Interviewer: An asparagine at the end of a helix, amid acidic and hydrophobic side chains, marks this site on a DUF1902 domain-containing protein from Enterobacterales. The binder is an antibody Fv, numbered sequentially along each chain.

The target: MGVVITRIEAFVVNVIHDDMWIAECDELGLVTEAKTYDELTEKVWEIAPELYEINGLGDHSEVFRLKFVQEQSSDSRVAL

The starting design: VH: QVQLQQSGAELVKPGASVKLSCKASGYSIILQILQWVKQRPGQGLEWIGEIIAVKDKVNYNQKFKGKATLTVDTSSSTAYMQLSSLTSEDSAVYYCANRAFAINYWGQGTTLTVSS VL: DVVMTQTPLSLPVSLGDQASISCRSSQSLVDSNGNTQLHWYLQKPGQSPKLLIYKASNLQSGVPDRFSGSGSGTDFTLKISRVEAEDLGVYFCSQYLQKTITFGGGTKLEIK

Predicted structure:
Amino acid sequence: MGVVITRIEAFVVNVIHDDMWIAECDELGLVTEAKTYDELTEKVWEIAPELYEINGLGDHSEVFRLKFVQEQSSDSRVAL
Amino acid sequence: QVQLQQSGAELVKPGASVKLSCKASGYSIILQILQWVKQRPGQGLEWIGEIIAVKDKVNYNQKFKGKATLTVDTSSSTAYMQLSSLTSEDSAVYYCANRAFAINYWGQGTTLTVSS
Amino acid sequence: DVVMTQTPLSLPVSLGDQASISCRSSQSLVDSNGNTQLHWYLQKPGQSPKLLIYKASNLQSGVPDRFSGSGSGTDFTLKISRVEAEDLGVYFCSQYLQKTITFGGGTKLEIK
């Protein structure tokens, strides 16, 4: 019987829009980009499990969570 | 898993330039954040800078601006550091390294000797 | 710039001794997410550095549990409960707080 390890704290994924949507997560060593926000989140979820294992944070049997954070100013809002 | 293979030792004359290479395997180089670090004999580690291929961005330690130039060729999966106007102070071991939550993977180092 | 100060510069030990290495930063290493950006590396003779401990207290995969890290804010300690021959080398602390990396001067762990 294996033990499923779930991290309590989510990894923070910072989202920036600068011509492309860019995601960064220092804790995972993740950086990627996409044309749309939806494509970006899909790429992040495709990459994050591999990085989790590669960087020694855990293995594929573990569950972890991501928190996507983006700040927008009232005078420079970005359409999703 | 992530492997960084650096080019061989270099012996160069003062005033010349040299281009050191770092070939990545095991994870796509465009998705990596690569560091360059200098270590002179009997001295500690000195951060030169980093290259973030996805963002087409290089962050330099101010001390190395004008000395070092960092590039990446994604088609060959190779990062490069060019050092210009070489002096004996540039004689050192140079590491490339992959950053995640820390510097998680290091290349084997390239020894550069600048000698007349 | 964040200044990292390590003590001692040299730490002679006998095999089986407990060892303790200190690292102090000129400013708090806690980032805006509450993470402590203090990391420890071991460089064995003739080798490149290897990550031992990340975010002050987390052991990297494959690192023996005789290693531990502690501290918060500006004062940090790496401990080895029972030194083995494979632990000899130079230990570096580092910070990575604001897209810059600064290393401590190193502590050489060596046989008496």

How is each candidate judged?

Designer: Structures and outcomes alike are computed, so every verdict rests on a predicted interface rather than an experiment. Each candidate is compared with the baseline, the best design so far. Binder residues carry a VH or VL label.

Interviewer: Does VL N33->F strengthen or weaken the complex?

Designer: It weakens it in the prediction. The asparagine in CDR-L1 only grazes target V12, whereas phenylalanine lies against target V12 and N14. VH N98 also gains a hydrogen bond to target N55. These added contacts don't explain the setback, and the starting design stays the baseline.

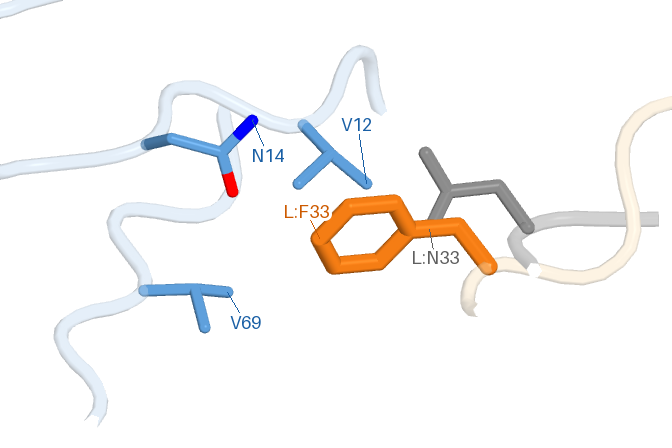
VL N33->F near target V12, N14 and V69, with the old side chain gray, the new one orange and target residues blue. Each close-up shows one of several predicted models, with close polar atoms joined by dashes; the description keeps to bonds found in a majority of the models.

Interviewer: Is VL S61->P likely to hurt the interaction?

Designer: Yes, it is predicted to hurt, so serine stays. Proline turns a faint contact between CDR-L2 and target G56 into closer packing, and VH I33 meets target G29. Proline also restricts the backbone and removes its amide hydrogen, which may cost more than the packing returns.

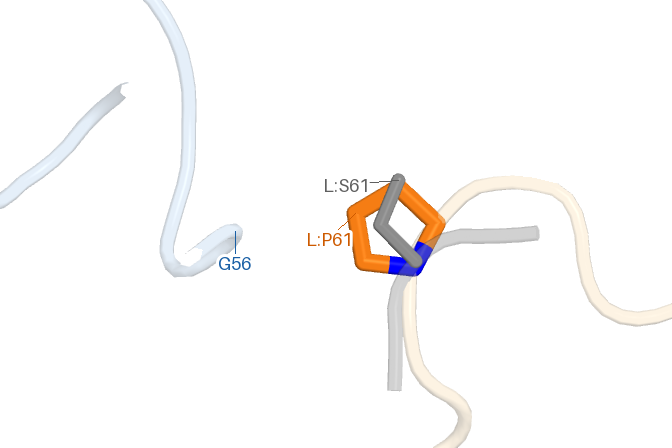
VL S61->P beside target G56.

Interviewer: Tell me what VL N35->S does to affinity.

Designer: It leaves predicted affinity about the same. Both small polar side chains merely brush target E27 from CDR-L1, so there seems little to gain or lose. The baseline stands.

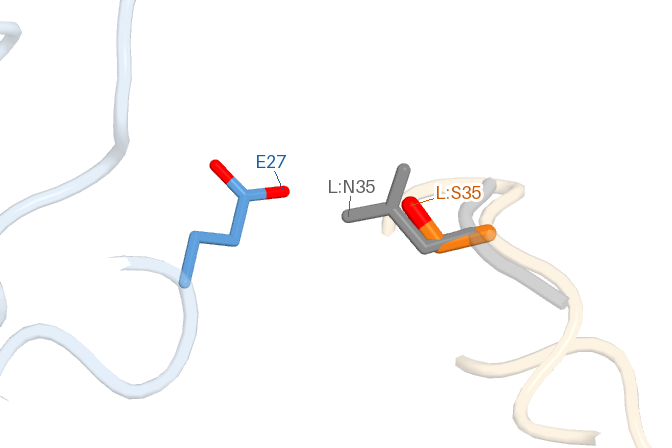
VL N35->S beside target E27.

Interviewer: Would VH I29->S, V54->A and K55->I together make binding worse or better?

Designer: Better, as modelled, and all three enter the baseline. In CDR-H1, VH I29 has no lasting contact, while serine hydrogen-bonds to target E50 and fits against E50 and L51 on the helix. In CDR-H2, VH V54 rests on the target strand at V31, T32 and E33, which alanine only skims. VH K55 lies against target E24 and V31, forming a salt bridge with E24. Isoleucine gives up that bridge and covers target V31 and E33.

Nearby, VH Q32 gains a hydrogen bond to the backbone of target V31 and contact with target L51, which VH Y27 relinquishes, and VH I33 reaches target G29. Smaller side chains may let both loops settle closer, but no single replacement can take the credit.

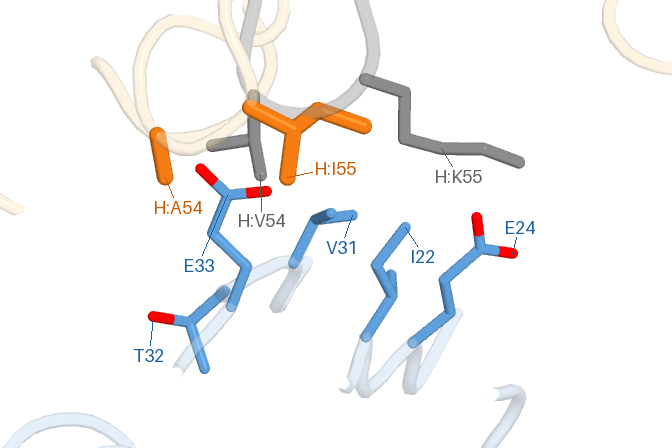
VH K55->I and V54->A with target I22, E24, V31, T32 and E33.

Interviewer: True or false: with VH A54->P, the antibody no longer binds as well as the baseline.

Designer: False; it is predicted to bind about as well. Proline sits more firmly on target V31 than alanine does, but VH Y27 trades target E50 for L51, and VH Y105 loses its packing against target I54. The changes may cancel out, and alanine stays.

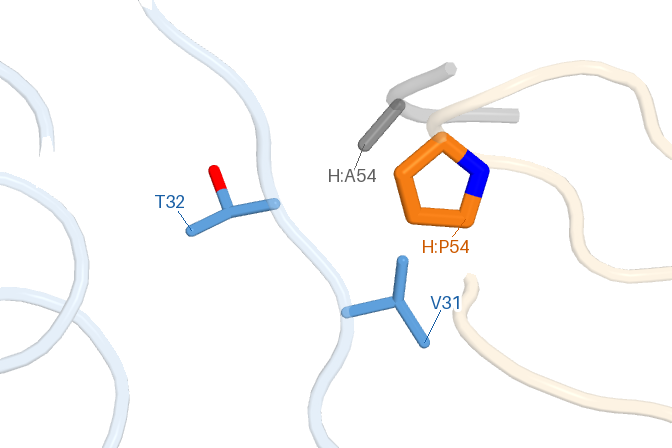
VH A54->P beside target V31 and T32.

Interviewer: Does VH A53->P strengthen or weaken the complex?

Designer: It strengthens the modelled complex and joins the baseline. Neither residue at this CDR-H2 position keeps contact with the target, though VH A100 now rests against target L28. The benefit is presumably indirect, perhaps from proline holding the loop in a shape that suits the target strand.

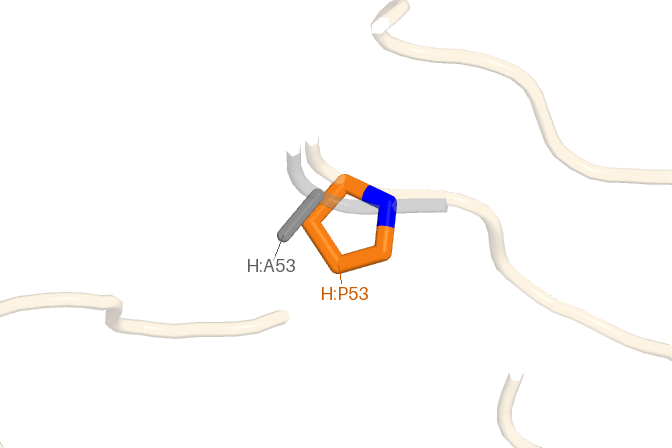
VH A53->P, with no target residue close enough to be drawn.

Interviewer: Is VH I55->Y likely to hurt the interaction?

Designer: Yes, the prediction is far worse, so isoleucine stays. It covers target I22, V31 and E33, while tyrosine covers I22, E24 and V31 and hydrogen-bonds to E24. VH A54 and N104 gain packing, but VH F101 loses a backbone hydrogen bond with target E27. The bulky ring may disturb how the other loops sit. Both lysine and tyrosine reach target E24 and appear in less favored designs, which suggests that compact hydrophobic fit matters more here.

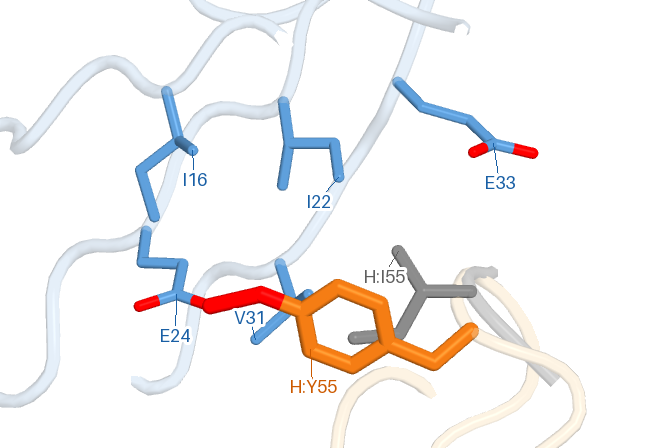
VH I55->Y among target I16, I22, E24, V31 and E33.

Interviewer: Tell me what VH Y27->H, N98->D and Y105->Q together do to affinity.

Designer: They lower predicted affinity sharply, and none is kept. In CDR-H1, histidine retains the tyrosine's contact with target I54 and swaps packing against E50 for a hydrogen bond. In CDR-H3, VH N98 loses its hydrogen bond to target N55 on becoming aspartate. VH Y105 lies on target I54 and bonds to its backbone, and glutamine does neither. VH V2, S29 and A100 also lose packing, while VL N33 gains some. Letting go of the helix end is a plausible cause, but this candidate can't apportion blame.

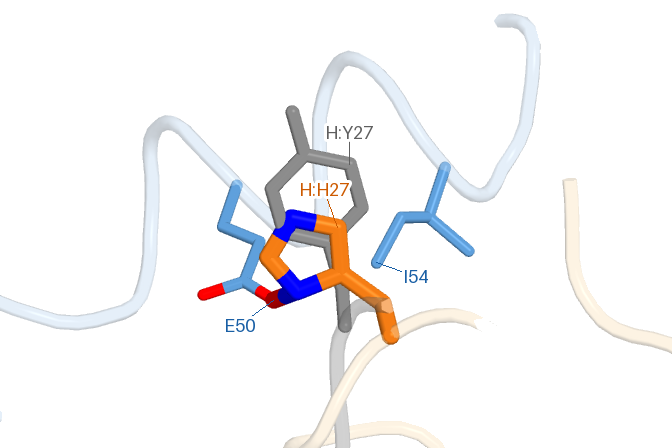
VH Y27->H beside target E50 and I54.

Interviewer: Would VH Y105->N make binding worse or better?

Designer: Better, by the prediction, and this becomes the baseline. Asparagine keeps the hydrogen bond to the backbone of target I54 without the ring's packing. VH Y27 gains a hydrogen bond to target E53, while VH S29 and F101 settle against target E50 and D26, respectively. In exchange, VH A100 eases away from target L28 and N55, and VH F101 loses its backbone bond with target E27, so that bond is evidently dispensable. Asparagine may have the right reach with less bulk. The longer glutamine misses target I54, though its accompanying replacements cloud the comparison.

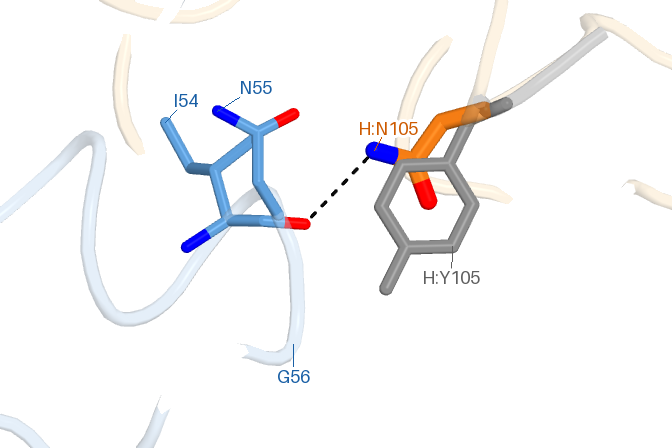
VH Y105->N beside target I54, N55 and G56.

Interviewer: True or false: with VL S61->L, the antibody no longer binds as well as the baseline.

Designer: False; computed binding is about the same, and serine stays. Leucine presses against target G56, which serine hardly reaches. Since neither leucine nor proline helps, covering this glycine appears to offer little.

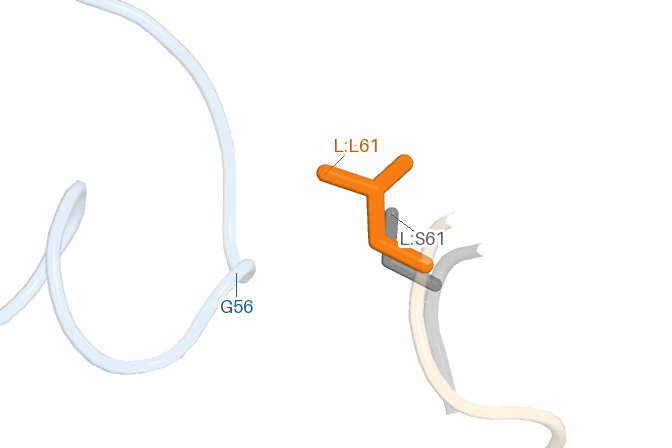
VL S61->L beside target G56.

Interviewer: Does VH F101->D strengthen or weaken the complex?

Designer: It greatly weakens the predicted complex and is dropped. The phenylalanine in CDR-H3 lies across target D26 and E27, and its backbone hydrogen-bonds to that of D26. With aspartate, the antibody can't be placed reliably, so there are no new contacts to read. Losing the ring and bringing negative charge to an acidic patch could both contribute.

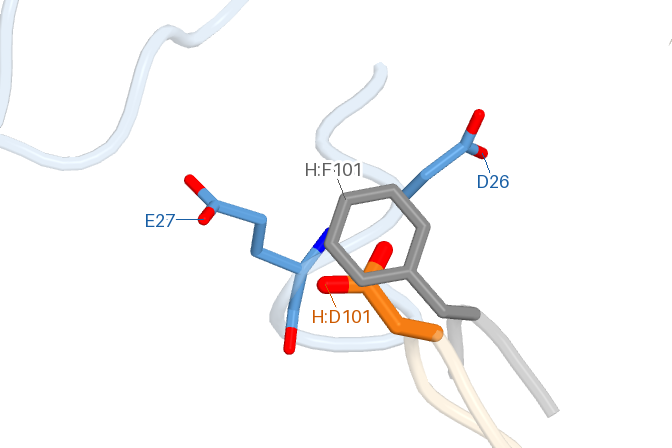
VH F101->D with target D26 and E27.

Interviewer: Is VH A100->Y likely to hurt the interaction?

Designer: No, the modelled interaction stays about the same. From CDR-H3, alanine lightly touches target D26 through G29 and N55, while tyrosine makes fuller contact with E27, L28 and N55. There seems to be room for a ring but no clear reward, so the baseline keeps alanine.

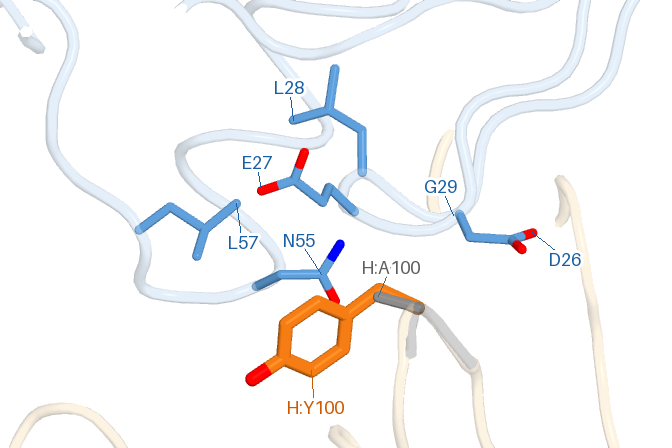
VH A100->Y among target D26, E27, L28, G29, N55 and L57.

Interviewer: Tell me what VH S29->F does to affinity.

Designer: It lowers predicted affinity a great deal, so serine stays. Its hydrogen bond to target E50 and fit against E50 and L51 vanish, phenylalanine finds no stable partner, and the antibody shifts. VH Y27 and Q32 lose their hydrogen bonds to target E53 and V31, and VH I30 leaves target I54. New contacts, including a salt bridge from VH R99 to target D26, don't compensate. Neither isoleucine nor phenylalanine engages from here, suggesting that this spot suits a small polar residue.

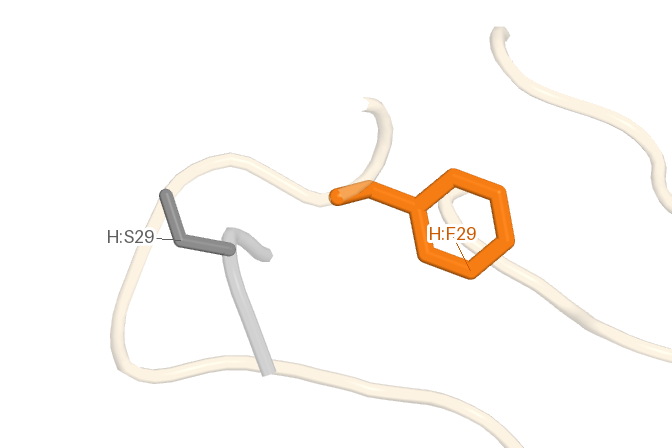
VH S29->F, with the old binder laid onto the new pose and no target residue close enough to be drawn.

Interviewer: Would VH N98->D alone make binding worse or better?

Designer: Far worse in the prediction, and the baseline holds. The hydrogen bond to target N55 disappears, and aspartate finds no steady substitute. Salt bridges from VL K55 to target E27 and VL K99 to target E24 don't rescue it, nor does a bond from the VH S29 backbone to target E50. Asparagine's amide can donate a hydrogen bond, whereas aspartate only accepts and carries a charge that is costly to bury. That may explain the loss, and perhaps part of the earlier triple replacement's.

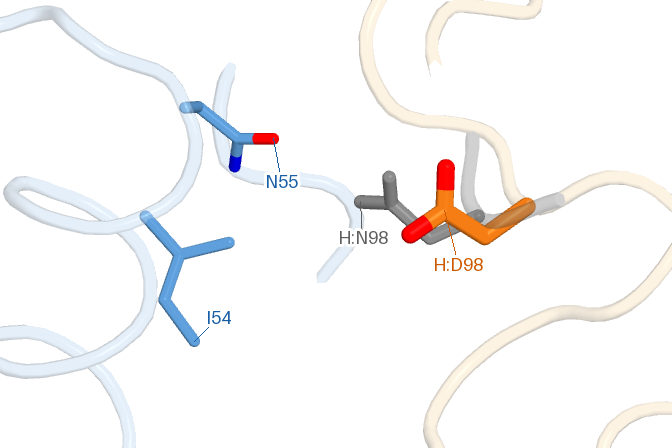
VH N98->D beside target I54 and N55.

Interviewer: True or false: with VH N104->D, the antibody no longer binds as well as the baseline.

Designer: True, it is predicted to bind far less well, so asparagine stays. This CDR-H3 residue hydrogen-bonds to both the backbone and side chain of target N55. Aspartate holds neither, and the antibody adopts a different pose. Again, the likely problem is exchanging a neutral donor for a charged acceptor.

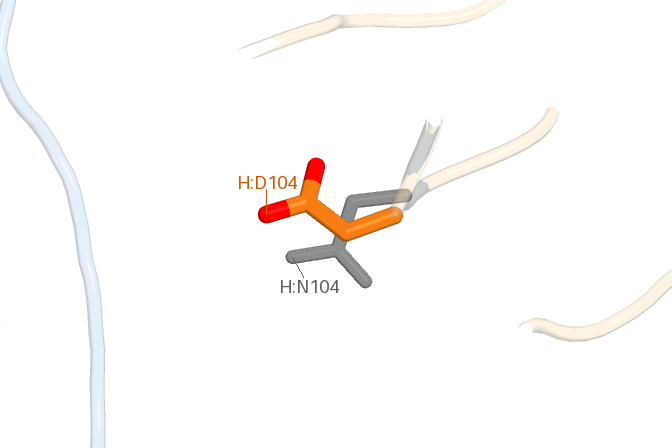
VH N104->D, with the old binder laid onto the new pose and no target residue near enough to be drawn.

Interviewer: Which design comes out best overall?

Designer: The one carrying VH I29->S, A53->P, V54->A, K55->I and Y105->N, with VL unchanged. Its predicted binding is far better than the starting design's, and its interface is modelled with confidence.

Its sequence: VH: QVQLQQSGAELVKPGASVKLSCKASGYSSILQILQWVKQRPGQGLEWIGEIIPAIDKVNYNQKFKGKATLTVDTSSSTAYMQLSSLTSEDSAVYYCANRAFAINNWGQGTTLTVSS VL: DVVMTQTPLSLPVSLGDQASISCRSSQSLVDSNGNTQLHWYLQKPGQSPKLLIYKASNLQSGVPDRFSGSGSGTDFTLKISRVEAEDLGVYFCSQYLQKTITFGGGTKLEIK

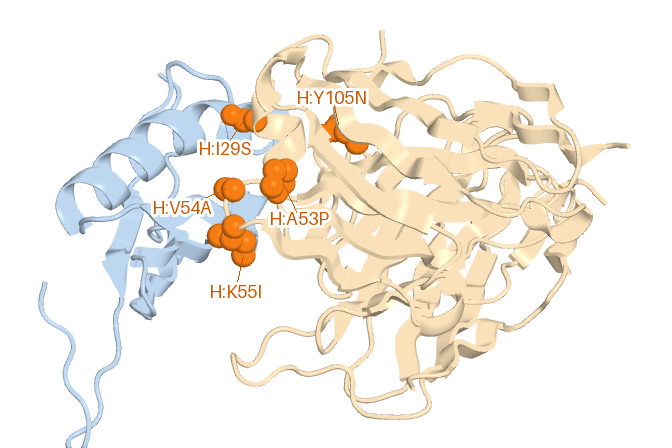
The whole final complex, with the target pale blue, the binder pale orange and side chains that differ from the start as orange spheres.

Interviewer: What does this target want from a binder?

Designer: The predictions favor neutral amides around the helix end: VH N98 and N104 bonding to target N55, VL Q60 to its backbone, and VH N105 to the backbone of target I54. Along the helix, they favor small, polar VH S29 at target E50, with VH Y27 and I30 covering target I54. At the strand, VH I33, I52 and I55 supply compact hydrophobic contact around target V31 while VH Q32 bonds to its backbone, and VH P53 may steady the loop. Aromatic VH F101 covers target D26 and E27.

They disfavor aspartate at VH 98, 101 and 104, and bulky rings at VH 29 and 55. Extra packing at VL 33, VL 61 or VH 100 brings no predicted gain, so preserving the hydrogen bonds around target N55 comes ahead of adding contact.